# Reading an antibody interface, one side chain at a time

One arginine stood out on the target, a bacterial 4-fold beta flower domain-containing protein. It sat in a loop near the N-terminus, where two glutamates from an antibody's heavy chain met its charge and the light chain hydrogen-bonded to its backbone.

Target sequence: MSQNQQRIIPLYASNGEAEAFLVFPYLFNRGGEWIGWVTPKRDVYSVMGNYVGYLTDDKRITRKRSEDELKPRLQPPSKPGKIATPASIPLAPLMGDLPHSLVDVLLDEPDRLHTVDSGELREDMD

Starting antibody Fv: VH: QVQLVQSGAEVKKPGASVKVSCKGSGYTFTTHDIHWVRQAPGQRLEWIGEIAPADGLTKYNQKFKGRVTLTVDISASTAYMELSSLRSEDTAVYYCARESLLGGLFVIDIWGQGTLVTVSS VL: DVVMTQSPLSLPVTPGEPASISCRSSQSLLVNGGTNFLNWYLQKPGQSPQLLIYGASNRFSGVPDRFSGSGSGTDFTLKISRVEAEDVGVYYCMQDLFYPLTFGQGTKVEIK

Computed backbone of the complex, before any changes:
């Protein structure tokens, strides 16, 4: 009978803009296209399986600036279908300033989360 | 220590409205959505809706849309549920509950103590 | 709405013995990547619900290891390896993948 709407969780940059959308384990961009994925331990990976950062309680993705943590690449999950992103997005939660030791990935390094086509072009531009 | 403390029991007549409060403490109130769930006598738990505290954006169970209003007062770390045009079948215990990030999942983890609302003539 | 169906609805148990509760959903709760959006709550007599298991199989902090969850897709199970007197109450499964969030009917566990 009913067509149930799937729950989609917005993730934010420190400027308060929703830049990614989570349906665990998948992350999507504003256009509803797959850009990355999250593990049960809150680690965030690109669609190519490269480590990106860590998902915080206040719905940001952070990475340690000084720790060049060499997490092995992981095999990404199968590509999901596109989603329709929510028409109404709550304002970001109250977010404290990040310490200098952390990078705000969605604000400062957004290209670490990219579509498969975009990532292939960037990595295969020869 | 995380707590959600709700306002006390209410007795209302049909057609009236009720407003239940839910004060959060022991955590950053604005980083966690608040859900409302009710339980009528002998019935299963029933989700009413959710509110994002930072801007008050809501999602409602369509069963209650038009009669329920969820709001927050950030400065008081308090969420509110108002249910209007009360009927006898609205007699239930009403719970607020917090949603938290557990691993990569956003899950209702902590519940208030409940508020009994009795609707009788 | 996703319909959640529990069985049994009443479960008298002898202390020290295992218990098993089934939950079935009308739609798959599995998202590719192996995650199931299915949670278990216990409502002890006179109390509000408390989280036991999230994501079908993860114990919430402070929950004894005699509680375990399993299952995938549409069929889920909560097991108590050795029931204790403090485990009495009503157990609910709940799905949080689709709006509206929906609960099972509850399974009342009591000491016989």
């Amino acid at each position: 009978m009913s067509q149930n709407q799937q729950r989609i969780i917005p993730l934010y940059a420190s400027n308060g803009e929703a830049e990614a959308f989570l349906v665990f384990p998948y992350l999507f961009n504003r256009g509803g296209e797959w850009i990355g994925w999250v593990t049960p331990k809150r680690d965030v990976y690109s669609v190519m399986g490269n480590y990106v950062g860590y998902l915080t309680d206040d719905k940001r993705i952070t990475r340690k600036r000084s720790e060049d943590e060499l997490k092995p690449r992981l095999q990404p999950p199968s590509k999901p279908g596109k989603i329709a992103t929510p028409a109404s997005i709550p304002l970001a939660p109250l977010m404290g300033d990040l310490p200098h030791s952390l990078v705000d990935v969605l604000l400062d390094e957004p290209d670490r989360l990219h579509t498969v086509d975009s990532g292939e072009l960037r990595e295969d531009m020869d | 220590q995380v707590q959600l403390v709700q306002s006390g029991a209410e007795v209302k007549k049909p057609g009236a409205s009720v407003k239940v409060s839910c004060k959060g403490s022991g955590y950053t109130f604005t980083t966690h959505d608040i859900h409302w769930v009710r339980q009528a006598p002998g019935q299963r738990l029933e989700w009413i809706g959710e509110i994002a505290p930072a801007d008050g954006l809501t999602k409602y169970n369509q069963k209650f849309k038009g009669r329920v209003t969820l709001t927050v007062d950030i400065s008081a770390s308090t969420a509110y549920m108002e249910l209007s045009s009360l009927r006898s079948e609205d007699t239930a215990v009403y719970y607020c509950a917090r949603e938290s990030l557990l691993g990569g999942l956003f899950v209702i983890d902590i519940w208030g103590q409940g508020t009994l609302v009795t609707v009788s003539s | 709405d996703v319909v959640m169906t529990q069985s049994p609805l009443s479960l008298p148990v002898t202390p020290g013995e295992p218990a098993s509760i089934s939950c079935r959903s009308s739609q798959s709760l599995l998202v590719n990547g192996g995650t199931n959006f299915l949670n278990w709550y216990l409502q002890k007599p006179g109390q509000s619900p408390q989280l036991l298991i999230y994501g079908a199989s993860n114990r919430f902090s402070g929950v004894p290891d005699r509680f375990s969850g399993s299952g995938s897709g549409t069929d889920f199970t909560l097991k108590i390896s050795r029931v204790e007197a403090e485990d009495v109450g009503v157990y609910y499964c709940m799905q949080d993948l689709f709006y509206p969030l929906t609960f099972g009917q509850g399974t009342k566990v009591e000491i016989k």

That arginine was R7. Below, antibody residues carry HC or LC for heavy or light chain, and unprefixed residues belong to the target. Numbering is sequential along each chain.

Every structure and effect here was computed, not measured. Each mutant was built on and compared with the reference, the best design up to that point, and only improvements were carried forward.

## 1. HC G103P

Proline replaced a CDR-H3 glycine that just grazed P40. Predicted binding to the target was greatly diminished.

The mutant could not be placed reliably, leaving no contacts to interpret. Proline's ring restricts the backbone and may have ruled out a loop shape open to glycine.

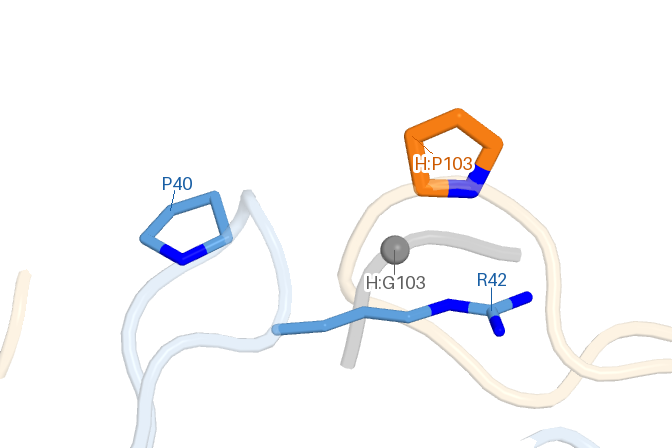
HC G103P near P40 and R42, with the old residue in gray, the new one in orange and target residues in blue. In every panel, a dashed line is a polar contact in that particular model; a bond that most other predictions lack is treated as absent in the text.

## 2. HC D55A

Alanine replaced a CDR-H2 aspartate that lay against P90 and L91 and hydrogen-bonded to the L91 backbone. The mutant's affinity was estimated to be far higher than that of the start, making it the new reference.

Alanine rested on A92, while LC N32 and LC D96 lost backbone hydrogen bonds to Y26 and R7, respectively. Removing a charge from this nonpolar stretch probably outweighed the lost bonds.

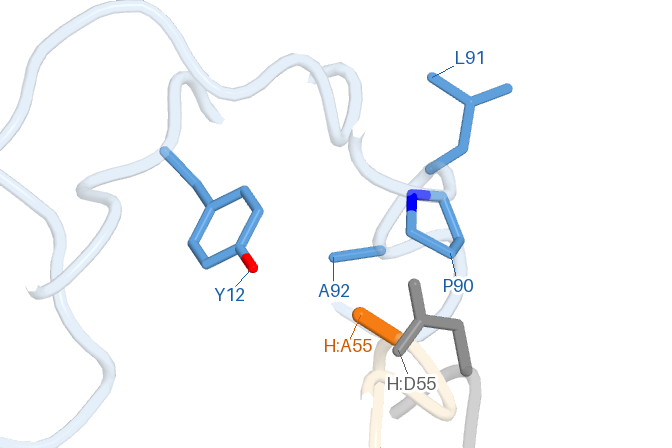
HC D55A beside Y12, P90, L91 and A92, with the old binder laid onto the new pose.

## 3. HC T30G

This replacement removed a CDR-H1 threonine side chain that had no consistent contact with the target. It was predicted to be neutral for binding.

Glycine made no lasting contact either, which likely explains the indifference. Elsewhere, HC A55 reached Y12 and the HC F106 backbone bonded to R7, without evident benefit.

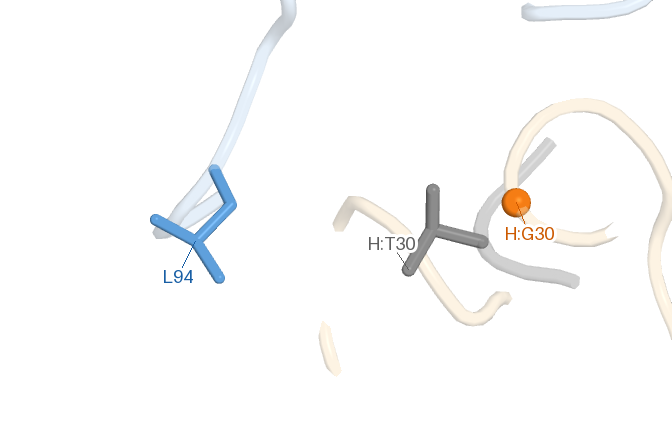
HC T30G, shown with target L94.

## 4. LC F37V

In CDR-L1, a phenylalanine resting against F24 became valine. Our model estimated that binding hardly changed.

Valine fell short of the target, but LC V31 picked up F24, perhaps compensating for the missing ring.

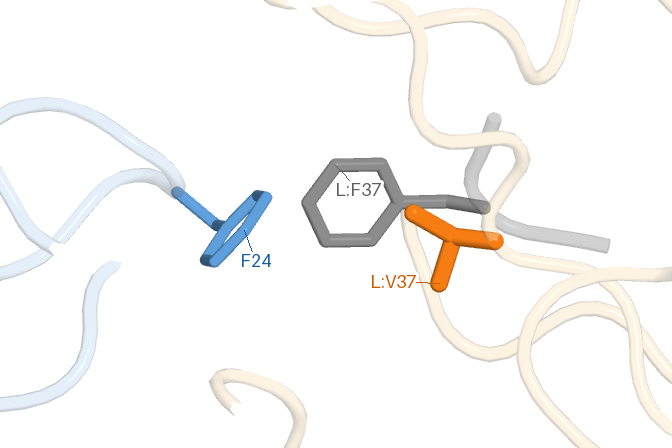
LC F37V, shown with target F24.

## 5. LC Y99E

Here glutamate was examined in place of a CDR-L3 tyrosine that touched Q5 and R7 and paired backbones with Q5. Predicted binding was essentially unaffected.

Glutamate kept the backbone hydrogen bond and the R7 contact, although HC K59 lost its bond to Q5. The position seemed to depend more on its main chain than on its ring.

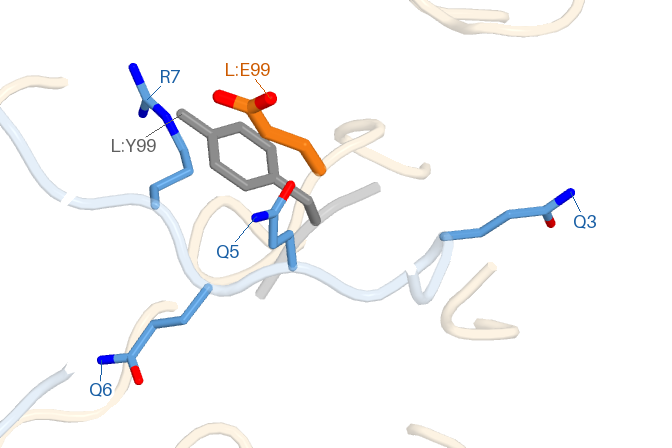
LC Y99E alongside target Q3, Q5, Q6 and R7.

## 6. LC F37L

The CDR-L1 phenylalanine against F24 was next changed to leucine. Estimated affinity was higher than that of the reference, and this mutant took over.

Leucine had no stable target contact, but LC V31 gained F24 and P25, and LC N32 hydrogen-bonded to Y26. HC L101 lost a backbone bond to R42. Since valine had removed the ring without a gain, leucine's particular shape may have helped CDR-L1 settle.

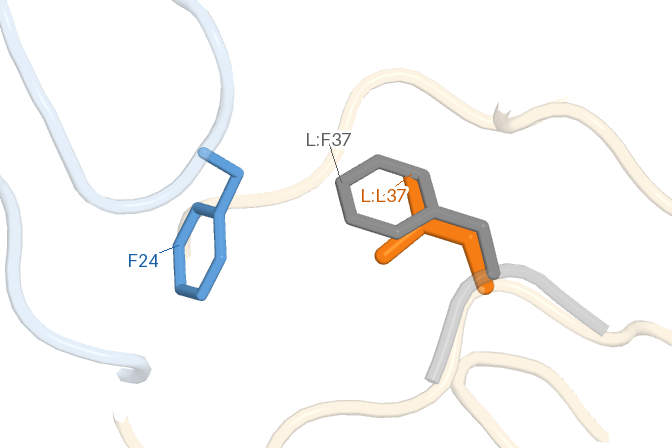
LC F37L, shown with target F24.

## 7. HC L101F

Phenylalanine replaced a CDR-H3 leucine nestled among R42, L55, T56 and D57, its backbone hydrogen-bonded to D57. The change was predicted to be highly unfavorable for binding.

The ring kept only R42 and L55. HC H32 also lost D57, and LC V31 lost F24 and P25, suggesting that the extra bulk disturbed how both chains sat.

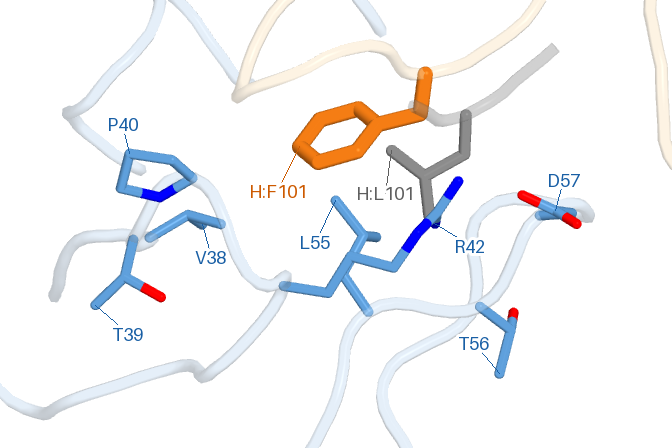
HC L101F among target V38, T39, P40, R42, L55, T56 and D57.

## 8. HC A54T

A CDR-H2 alanine at the fringe of L91, A92 and P93 became threonine. Our model estimated that this left binding about the same.

Threonine leaned on A92, while LC D1 lost its backbone bond to N4. There appeared to be room for a slightly larger side chain, but little reward.

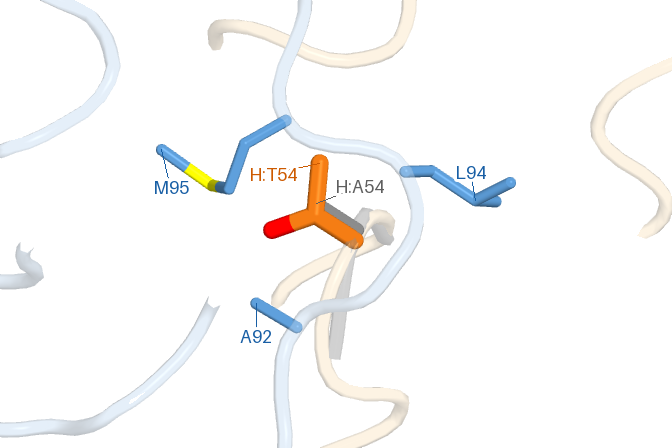
HC A54T near target A92, L94 and M95.

## 9. HC G103I

Here isoleucine was examined at the CDR-H3 glycine that skimmed P40, K41 and R42. Modelled binding was sharply diminished.

Isoleucine contacted P40, but HC L101 lost T56 and traded its backbone bond to D57 for one to R42. Together with the proline result, this suggested that the loop needed glycine's small size or backbone freedom.

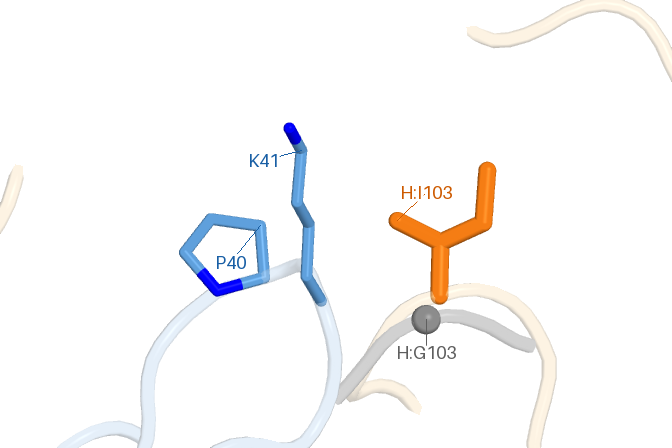
HC G103I beside target P40 and K41.

## 10. HC A55N

Asparagine replaced the CDR-H2 alanine, by now only loosely in touch with Y12, P90, L91 and A92. The mutant's affinity was estimated to be lower than the reference's.

Asparagine met A92, while CDR-L1 lost its P25 contact and Y26 hydrogen bond. Both aspartate and asparagine had now trailed alanine, so size or polarity probably mattered, beyond charge alone.

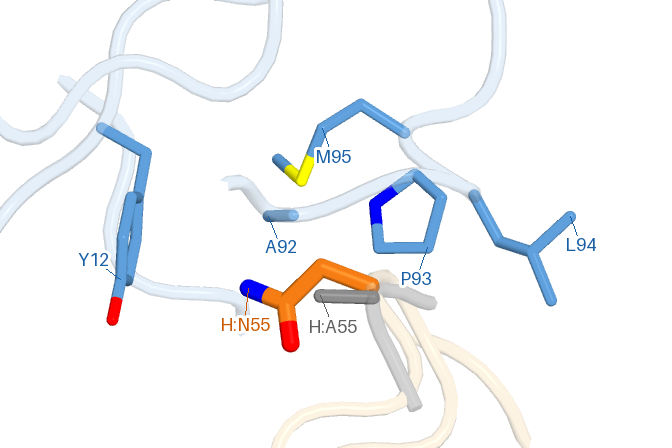
HC A55N with Y12, A92, P93, L94 and M95, the old binder overlaid on the new pose.

## 11. HC L101T

The CDR-H3 leucine among R42, L55, T56 and D57 was shortened to threonine. This was computed to be strongly unfavorable for binding.

Threonine held R42 and D57 and added a hydrogen bond to D57, but gave up L55 and T56. The polar bond apparently could not repay the lost packing.

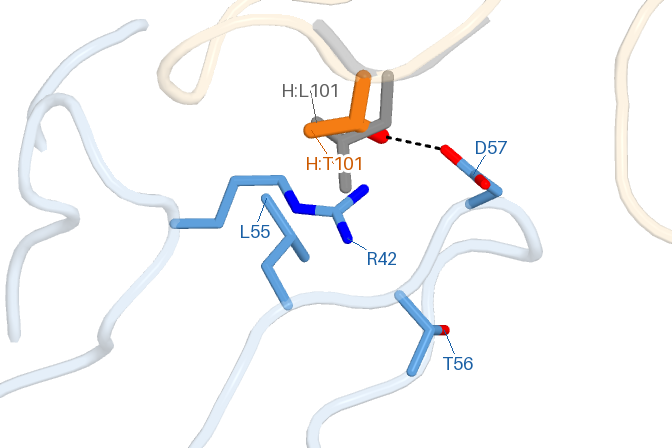
HC L101T among target R42, L55, T56 and D57.

## 12. HC L105M

Methionine replaced the CDR-H3 leucine that sat against F24. Our model estimated that this diminished binding.

Methionine still touched F24, so the contacts did not explain the drop. Its more flexible chain may have cost more to hold in place.

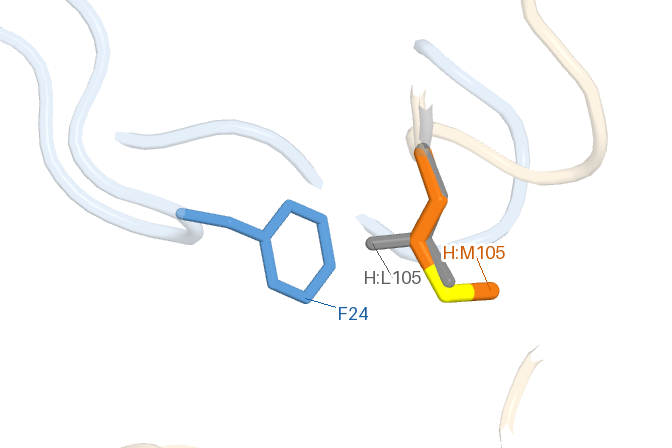
HC L105M beside target F24.

## 13. HC L101Y

Here tyrosine was examined in place of the CDR-H3 leucine contacting R42, L55, T56 and D57. Predicted binding fell steeply.

Tyrosine kept R42 and L55 and hydrogen-bonded to the T39 backbone, but lost T56 and D57. HC H32 and LC V31 shed the same contacts as with phenylalanine. The site seemed to suit leucine's shape, with rings too bulky and threonine too short or polar.

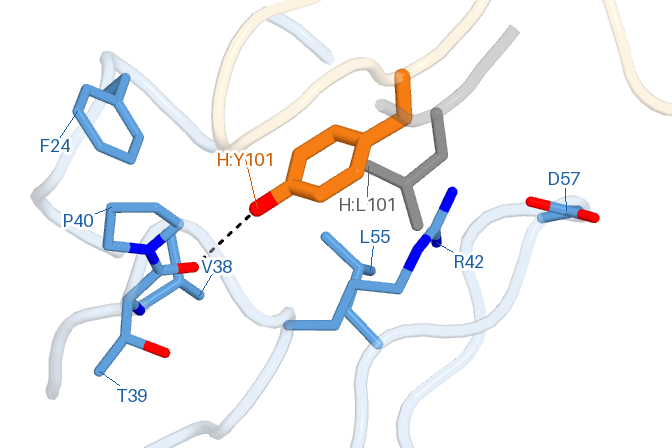
HC L101Y with target F24, V38, T39, P40, R42, L55 and D57.

## 14. LC N32P

Proline replaced a CDR-L1 asparagine that both touched and hydrogen-bonded to Y26. The mutant's estimated affinity was higher, and it became the reference.

Proline lay against Y26 without the hydrogen bond, and HC L101 regained its backbone bond to R42. Proline often stacks well on aromatic rings, and it may also have steadied this loop.

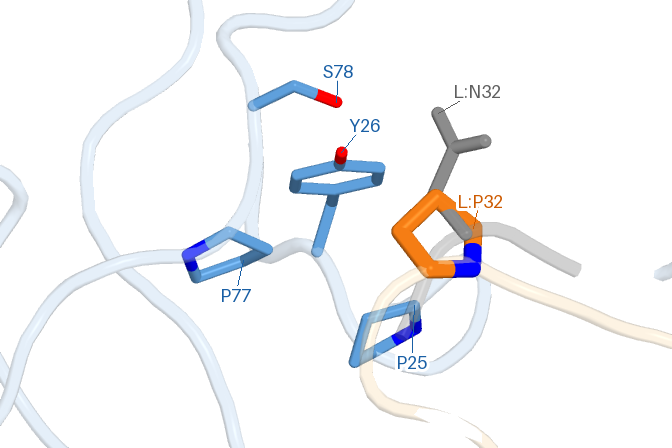
LC N32P near target P25, Y26, P77 and S78.

## 15. LC Y99F

This replacement removed the hydroxyl from the CDR-L3 tyrosine, which now touched Q5, Q6 and R7 and bonded to the backbones of Q5 and I8. It was predicted to be neutral for binding.

Phenylalanine retained just the Q5 backbone bond and the R7 contact. Glutamate had kept the same pair, so these were probably sufficient. Elsewhere, HC E99 gained a salt bridge to target K59.

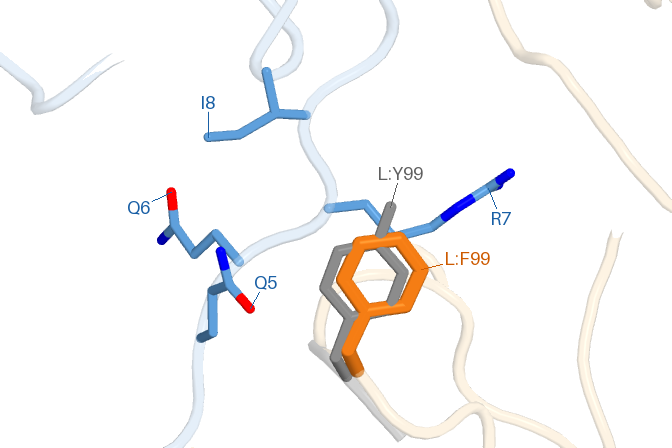
LC Y99F alongside target Q5, Q6, R7 and I8.

## 16. HC G104N

Asparagine replaced a CDR-H3 glycine whose backbone hydrogen-bonded to that of P40. Our model estimated that binding weakened.

Asparagine touched F24, P40 and R42 and bonded to the T39 backbone. However, the P40 bond disappeared, as did the HC H32 contact and HC L101 backbone bond with D57. Accommodating a side chain likely shifted the loop.

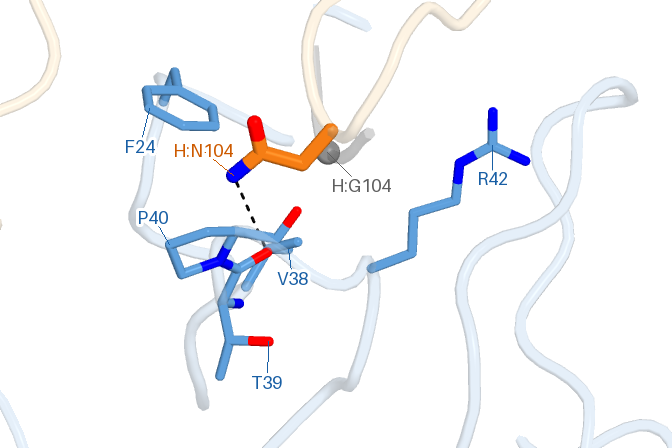
HC G104N among target F24, V38, T39, P40 and R42.

## 17. HC E99L

Here leucine was examined in place of the CDR-H3 glutamate that formed a salt bridge with R7. Computed binding was largely unaffected.

Leucine only brushed R7, and HC E50 lost its salt bridge too. LC D96 formed one instead, along with a backbone hydrogen bond, so the arginine may have been satisfied by a change of partner.

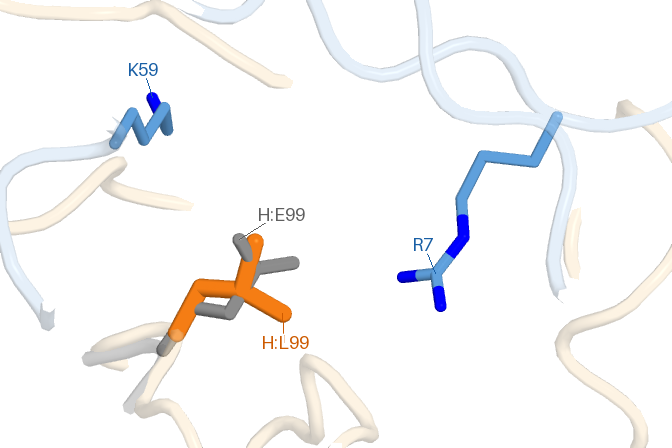
HC E99L with target R7 and K59.

## The best design and what the target wanted

Mutant 14 was the best overall. It combined HC D55A, LC F37L and LC N32P, and was predicted to bind far better than the start, with a confidently modelled interface.

Final sequence: VH: QVQLVQSGAEVKKPGASVKVSCKGSGYTFTTHDIHWVRQAPGQRLEWIGEIAPAAGLTKYNQKFKGRVTLTVDISASTAYMELSSLRSEDTAVYYCARESLLGGLFVIDIWGQGTLVTVSS VL: DVVMTQSPLSLPVTPGEPASISCRSSQSLLVPGGTNLLNWYLQKPGQSPQLLIYGASNRFSGVPDRFSGSGSGTDFTLKISRVEAEDVGVYYCMQDLFYPLTFGQGTKVEIK

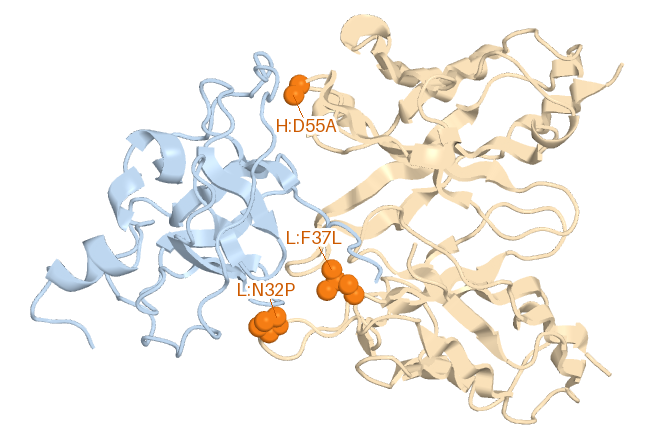
The final complex, with the target in pale blue, the antibody in pale orange and the side chains changed from the start as orange spheres.

The predictions were most demanding in CDR-H3. They favored leucine at HC 101 against R42 and L55 through D57, glycines at HC 103 and HC 104 beside P40, and leucine over methionine at HC 105 against F24. HC F106 contacted I9, L22 and target K59, but was never varied.

Around that core, they favored compact nonpolar side chains: alanine at HC 55 by P90 and A92, proline at LC 32 on Y26, and leucine at LC 37, seemingly in a supporting role. The R7 loop was more forgiving, tolerating replacements at HC 99 and LC 99 where another acid stepped in or backbone pairing survived.

The predictions argued against aromatic rings or threonine at HC 101, replacing either CDR-H3 glycine, and aspartate or asparagine at HC 55. In these models, a side chain that fitted generally counted for more than an extra hydrogen bond.